Q: The target is Hypervirulence associated protein TUDOR domain-containing protein from Aureobasidium, possibly just one domain of it.

Target sequence: MPLVIPGMQSNGGDDKTSKWMDQLMGKKLGESNDNVTFAKKDLPQQHRVVKGDSMMTMDHNPDRLNIHVGDDGTVHKVTHG

Starting antibody Fv, numbered sequentially along each chain: VH: EVQLVESGGGLVQPGGSLRLSCAASGFTFSSYQIHWVRQAPGKGLEWVAYIRQSFKLKSYADSVKGRFTISADTSKNTAYLQMNSLRAEDTAVYYCARAGFYSAVSLAYWGQGTLVTVSS VL: DIQMTQSPSSLSASVGDRVTITCRASQSSDDYLAWYQQKPGKAPKLLIYSATSLQSGVPSRFSGSRSGTDFTLTISSLQPEDFATYYCQQASSKSETFGQGTKVEIK

Folding the sequences together gives this model.
């Protein structure tokens, strides 16, 4: 079974990350989808929520969606890795 | 650059119908909420409706529920506001708008508006 | 629904004055409040998002603050180009509400 890395759209991976940025930026994570919230259940299986800064790790997972939230819980940065 | 251009306004009789269009460019249309906001002559701003295409979510102000329908055609990067059973109080400039990057509901991008006049 | 009461409905001020406009929410809410400026014949322009954050390109004389259900827009030193009508906007999970507007006139 060939491995397909979601970041392979890269020139590609920019599209994958960009689509998640468009969906998540400026919203909070919550229980349901509405005009201000993205429901946690609709996130990809491989994700993590990063609060604060500097959660760099040496491991790299190109399939993992990193969702950075500020003090008020609002998504302000989205990456893969 | 993000651009929104409204069209379809005009003069219509009470009880009539009109469809407004909001042509969008410069962003991934299907990923953003599109809002309609109206302003009656000499009056304040009134939110009308939004559509969140990703989850097919729609919501309407009470003043237009049952009469107006918001929709979108992603192949044309265009949102629509179908207005039925129009009343004189629906007379307004209709704006379409999109949220900015850092807030889901703060409307950073606006079209120039299209005038709807409901009059005998 | 959250109702927004904006005050004053109008004011007159001189260039250089400090101007304060207030919106009060009918009940406690998150920081989903924005402030807009609108000049005659133009679409509204976003000034402040998330109650206190300055939109890119907006002069630093504009600021937003919050105390409980009271939200305030402040213009620290009014300029001639600040003649306009100002609106607050609050969002809830399913709807949005604008305040009634405040017309700022330059003496």
């Amino acid at each position: 079974m060939p491995l397909v890395i979601p970041g392979m759209q890269s020139n590609g991976g920019d599209d994958k990350t960009s689509k998640w940025m468009d969906q998540l930026m400026g919203k909070k994570l919550g229980e349901s989808n509405d005009n201000v919230t993205f429901a946690k259940k609709d996130l990809p299986q491989q994700h993590r929520v990063v609060k604060g800064d500097s959660m760099m790790t040496m491991d790299h997972n190109p399939d993992r969606l990193n969702i950075h939230v500020g003090d008020d819980g609002t998504v302000h940065k989205v990456t893969h890795g | 650059e993000v651009q929104l251009v409204e069209s379809g306004g005009g003069l219509v009789q009470p009880g009539g119908s009109l469809r407004l269009s909001c042509a969008a460019s410069g962003f991934t249309f299907s990923s953003y909420q599109i809002h309609w906001v109206r302003q009656a002559p000499g009056k304040g701003l009134e939110w009308v409706a939004y559509i969140r295409q990703s989850f097919k979510l729609k919501s309407y102000a009470d003043s237009v529920k049952g009469r107006f329908t918001i929709s979108a055609d992603t192949s044309k990067n265009t949102a629509y506001l179908q207005m039925n059973s129009l009343r004189a109080e629906d007379t307004a400039v209709y704006y379409c708008a999109r949220a900015g990057f850092y807030s889901a509901v703060s409307l950073a991008y606006w079209g120039q508006g299209t005038l709807v006049t409901v009059s005998s | 629904d959250i109702q927004m009461t904006q005050s004053p409905s109008s004011l007159s001020a001189s260039v250089g004055d400090r101007v304060t406009i207030t919106c009060r929410a009918s009940q406690s809410s998150d920081d989903y409040l924005a402030w807009y400026q609108q000049k005659p014949g133009k679409a509204p322009k976003l000034l402040i998002y998330s109650a206190t954050s300055l939109q890119s390109g907006v002069p630093s004389r504009f600021s937003g603050s919050r105390s409980g259900t009271d939200f305030t827009l402040t213009i620290s030193s009014l300029q001639p180009e600040d003649f306009a009508t100002y609106y607050c906007q609050q969002a809830s999970s399913k709807s949005e509400t604008f305040g009634q507007g405040t017309k700022v006139e330059i003496k």

All structures and binding outcomes here are computed predictions, and none has been measured.

The first step pairs the heavy-chain swaps H:S31Y and H:F55L. H:Ser31 rests against target Asp22, and H:Phe55 against target Asn33, Phe38 and Asp42. What happens?

A: Predicted binding is weaker. The variant has no reliable pose, so contacts cannot show which swap is responsible.

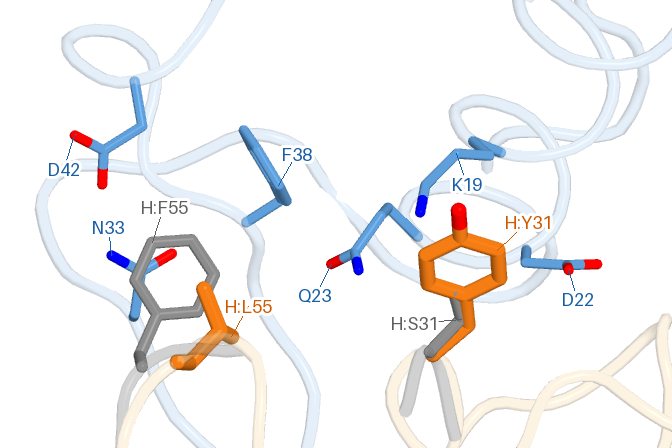
H:S31Y and H:F55L are overlaid on the earlier pose near target Asp22, Asn33 and Phe38, with old side chains gray, new ones orange and target residues blue. These views use one predicted model apiece and draw its polar contacts as dashes; only those that persist from model to model count as bonds in the text.

Q: In the light chain, L:Ser92 hydrogen-bonds through its backbone to target Asn35. What does L:S92T do?

A: Computed binding is about the same, and the starting design remains the baseline. Threonine keeps the bond, as expected for a backbone contact.

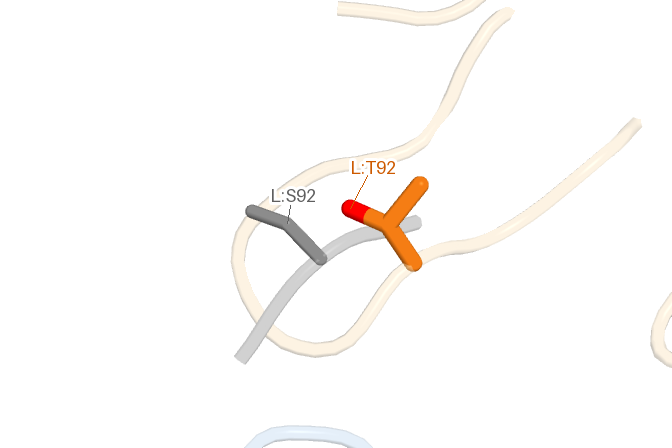
L:S92T is shown with no target residue close enough to draw.

Q: How about H:S31D with H:Q33F? The serine touches target Asp22, and the glutamine touches target Asn35.

A: The modelled interaction gets weaker, and the binder's placement is uncertain. Charge repulsion from Asp22 or crowding by the new ring could contribute.

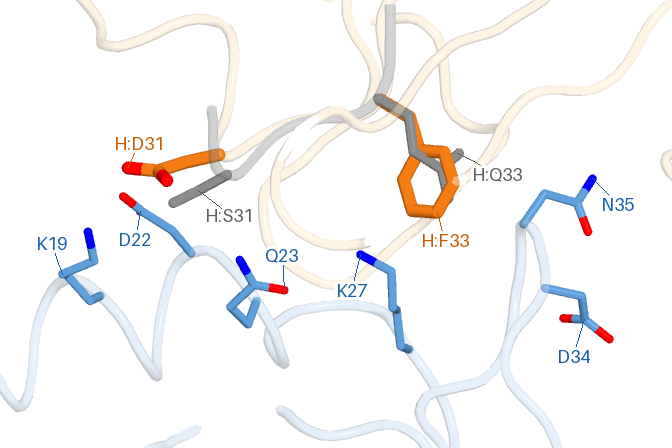
H:S31D and H:Q33F are overlaid on the earlier pose near target Asp22 and Asn35.

Q: Next come H:F55Y and H:A104S. H:Phe55 meets target Asn33, Phe38 and Asp42, while H:Ala104 lies against target Lys27 and shares a backbone hydrogen bond with Gly26.

A: Computed binding goes down. Each swap adds a hydroxyl, but without a dependable pose neither can be singled out.

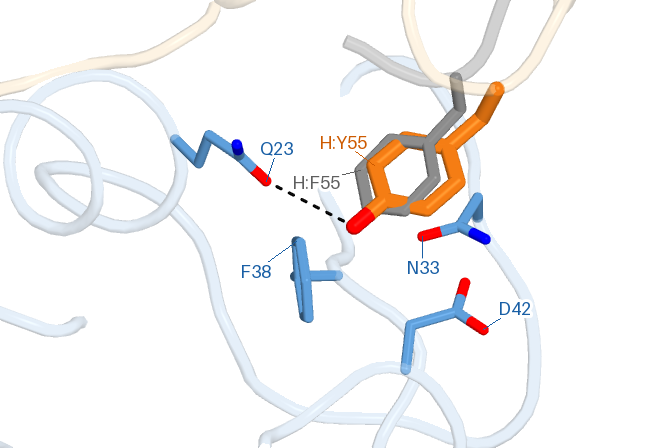
H:F55Y is shown with target Gln23, Asn33, Phe38 and Asp42.

Q: H:Arg52 lies against target Lys27, a like charge, and hydrogen-bonds to the backbone of Asp34 and Thr37. How does H:R52S fare?

A: It is computed to be unfavorable, with no clear pose. Serine is probably too short for those bonds, which may matter more than relieving the repulsion.

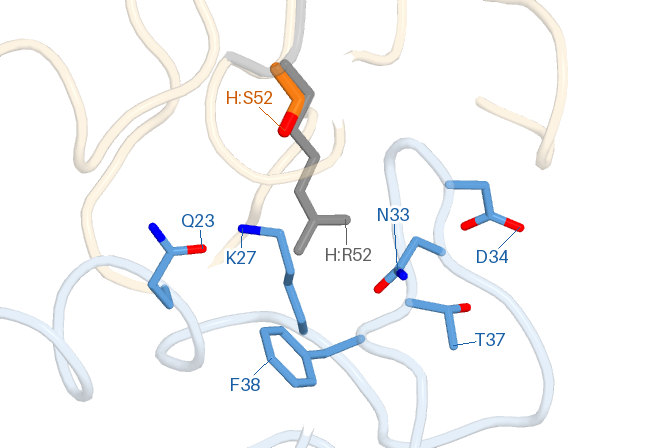
H:R52S is overlaid on the earlier pose near target Lys27, Asp34 and Thr37.

Q: And H:F101E, where the phenylalanine in CDR-H3 sits against target Met21 and Met25?

A: Predicted binding weakens. The geometry is unresolved, but a charged glutamate is a plausible mismatch for two hydrophobic methionines.

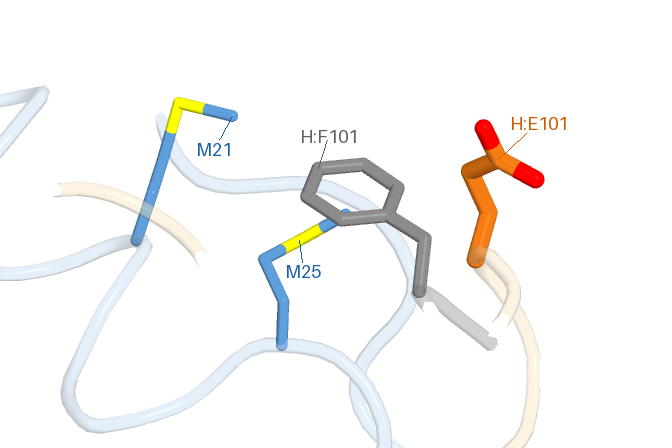
H:F101E is shown with target Met21 and Met25.

Q: What if H:S31D comes with H:Q33Y, again replacing the residues that touch target Asp22 and Asn35?

A: Computed binding drops, and no trustworthy pose emerges. Both pairings put aspartate at H:31 and a ring at H:33, so their effects cannot be separated.

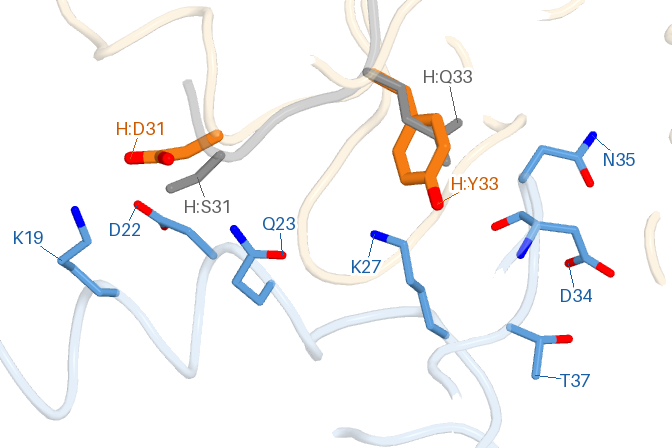
H:S31D and H:Q33Y are overlaid on the earlier pose near target Asp22, Lys27 and Asn35.

Q: Now take H:Y32D with H:F101W. The tyrosine touches and hydrogen-bonds to target Asp22, and the phenylalanine contacts Met21 and Met25.

A: Predicted binding is much stronger, and this becomes the baseline. H:Asp32 hydrogen-bonds to target Gln23 despite sitting near the like-charged Asp22, and H:Trp101 lies against target Pro6 and Met25.

Other contacts rearrange: H:Phe27 and H:Phe29 gain Asp22, and H:Phe29 also reaches Lys19. H:Thr28 and H:Ser31 lose Asp22, and H:Gln33 loses Asn35. The larger ring and the new CDR-H1 contacts may both help, but neither swap can take sole credit.

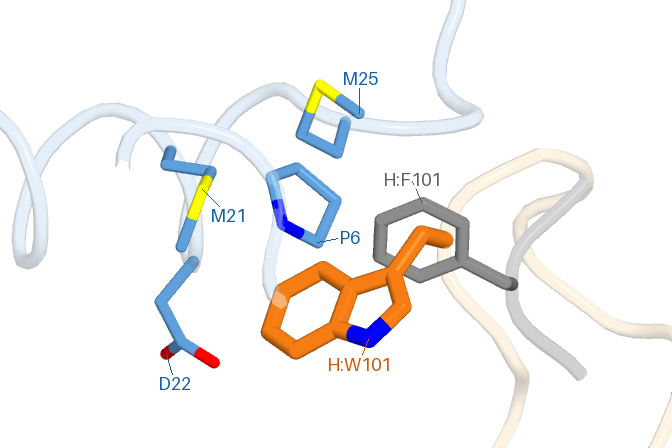
H:F101W is shown with target Pro6, Met21, Asp22 and Met25.

Q: With H:Phe29 now against target Lys19 and Asp22, what does H:F29L do?

A: The modelled interaction weakens. Leucine makes no lasting target contact and H:Phe27 loses Asp22, although L:Ser93 gains a backbone bond to target Asn35. The aromatic ring probably helps seat CDR-H1 on the target's helix.

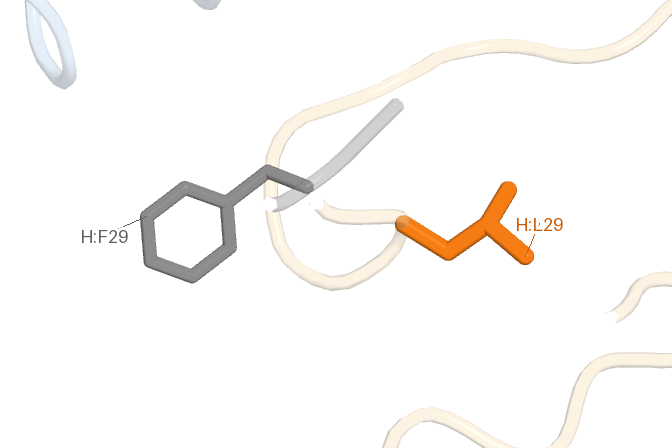
H:F29L is shown with the old binder overlaid on the new pose and no target residue close enough to draw.

Q: This step combines H:R52S and H:R98K. H:Arg52 still touches target Lys27 and bonds to the Asp34 and Thr37 backbone, while H:Arg98 forms a salt bridge with target Asp22.

A: Computed binding falls sharply, leaving the pose in doubt. H:R52S is already predicted to be unfavorable alone, on the earlier baseline, so the lysine's share is unknown.

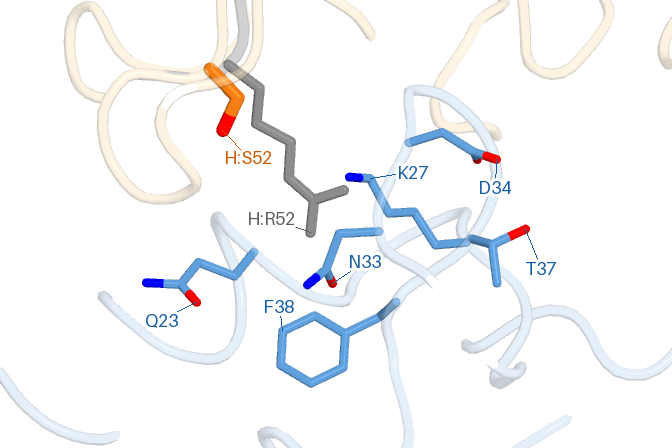
H:R52S is shown with target Lys27, Asp34 and Thr37.

Q: In this baseline, H:Gln33 hydrogen-bonds to target Lys27 and the backbone of Asp22. What about H:Q33I?

A: Predicted binding is far weaker. Isoleucine touches Lys27 and Asn35, but its side chain cannot hydrogen-bond. H:Phe27 and H:Phe29 lose their contacts, while H:Arg52 gains a bond to the backbone of target Gln23. The glutamine's amide seems to anchor the loop.

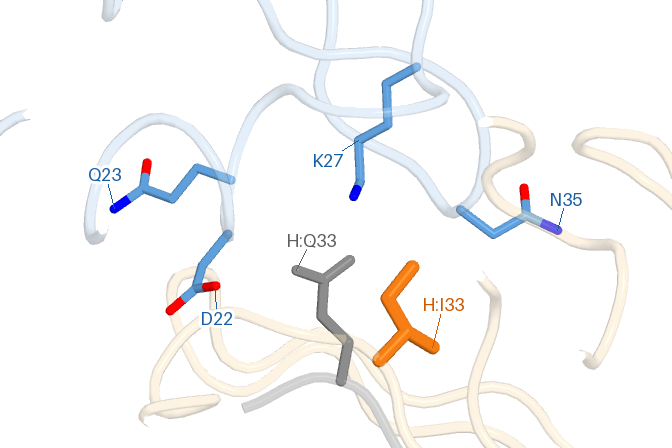
H:Q33I is shown with target Asp22, Gln23, Lys27 and Asn35.

Q: H:Ala104 has its backbone bond to target Gly26 and touches Lys27 and Val36. How does H:A104G turn out?

A: Computed binding goes up, giving a new baseline. The pose shifts, and glycine only grazes target Met25 and Gly26. H:Trp101 reaches target Ser18, and L:Ser93 and L:Glu96 hydrogen-bond to Asn35, while H:Phe27 loses Asp22. Removing the methyl group may let the binder settle into a better fit.

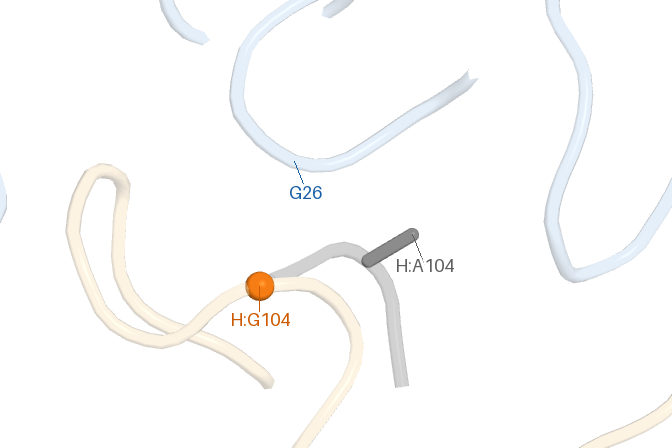
H:A104G is shown near target Gly26, with the old binder overlaid on the new pose.

Q: What of H:S54R with H:F55I in CDR-H2? The serine hydrogen-bonds to target Gln23, and the phenylalanine contacts Asn33, Phe38 and Asp42.

A: The modelled interaction gets stronger, and both swaps join the baseline. H:Arg54 lies against Gln23, and H:Ile55 keeps Asn33 and Phe38 but not Asp42. H:Leu57 gains target Asp34, H:Ser59 bonds to Asn35 and H:Phe27 returns to Asp22, while L:Ser92 loses its Asn35 bond. The gain may come from this broader fit, though neither swap is isolated.

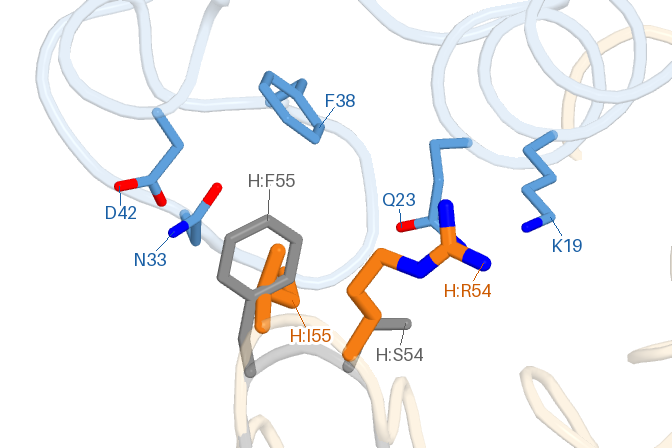
H:S54R and H:F55I are shown with target Gln23, Asn33, Phe38 and Asp42.

Q: H:Tyr50 rests against target Asn35. What follows from H:Y50R?

A: It is computed to be strongly unfavorable, with no convincing pose. Losing the ring could unseat Asn35, and another positive charge near target Lys27 could repel.

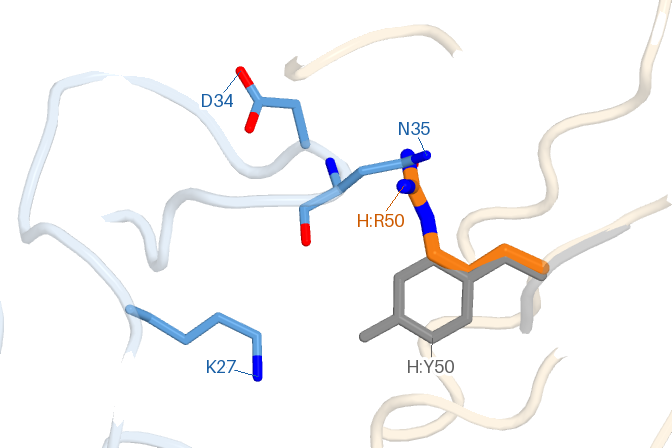
H:Y50R is overlaid on the earlier pose near target Lys27, Asp34 and Asn35.

Q: And H:F27D with L:Y32H? H:Phe27 touches target Asp22, and L:Tyr32 touches target Lys28 and Val36.

A: Predicted binding is essentially unchanged, so the baseline stays. The aspartate has no persistent target contact, and histidine keeps only Val36. The lost contacts may matter little, unless the two swaps offset each other.

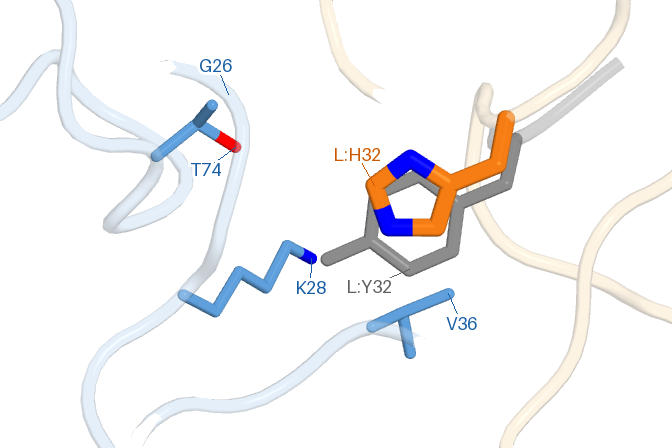
L:Y32H is shown with target Gly26, Lys28, Val36 and Thr74.

Q: Which design comes out best overall?

A: The one carrying H:Y32D, H:S54R, H:F55I, H:F101W and H:A104G. Its predicted binding is much stronger than the starting design's, and its interface is modelled with confidence.

Final sequence: VH: EVQLVESGGGLVQPGGSLRLSCAASGFTFSSDQIHWVRQAPGKGLEWVAYIRQRIKLKSYADSVKGRFTISADTSKNTAYLQMNSLRAEDTAVYYCARAGWYSGVSLAYWGQGTLVTVSS VL: DIQMTQSPSSLSASVGDRVTITCRASQSSDDYLAWYQQKPGKAPKLLIYSATSLQSGVPSRFSGSRSGTDFTLTISSLQPEDFATYYCQQASSKSETFGQGTKVEIK

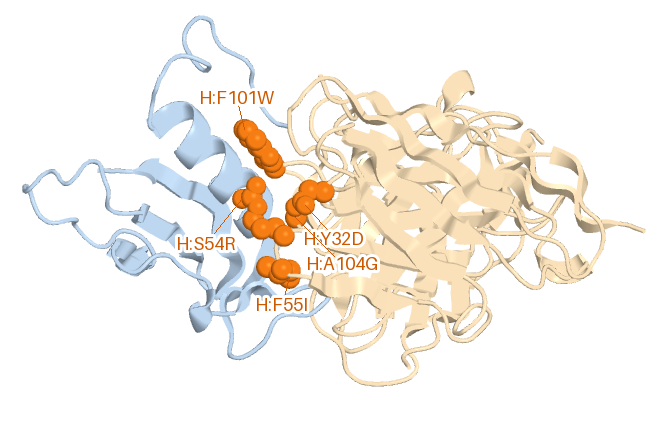
The final complex shows the target in pale blue, the binder in pale orange and the changed side chains as orange spheres.

Q: What does this target want from a binder?

A: The predictions favor a large aromatic at H:101, where tryptophan finally covers target Pro2, Ser18, Met21, Asp22 and Met25, and phenylalanine at H:29 against Lys19. Target Asp22 is a polar hub, hydrogen-bonded by H:Gln33 and H:Trp101 and salt-bridged by H:Arg98.

Along the target's stretch from Asn33 to Phe38, they favor arginine at H:52 for backbone bonds and tyrosine at H:50 beside Asn35, which also bonds to H:Ser59, L:Ser93 and L:Glu96. Glycine is preferred over alanine at H:104. H:Asp32, H:Arg54 and H:Ile55 belong to the best design, but each is supported only as part of a pair.

The predictions argue against glutamate at H:101, leucine at H:29, isoleucine at H:33, serine at H:52 and arginine at H:50. A nearby like charge alone is no reason to replace a residue, since the best design keeps both H:Asp32 and H:Arg52, each of which also makes hydrogen bonds.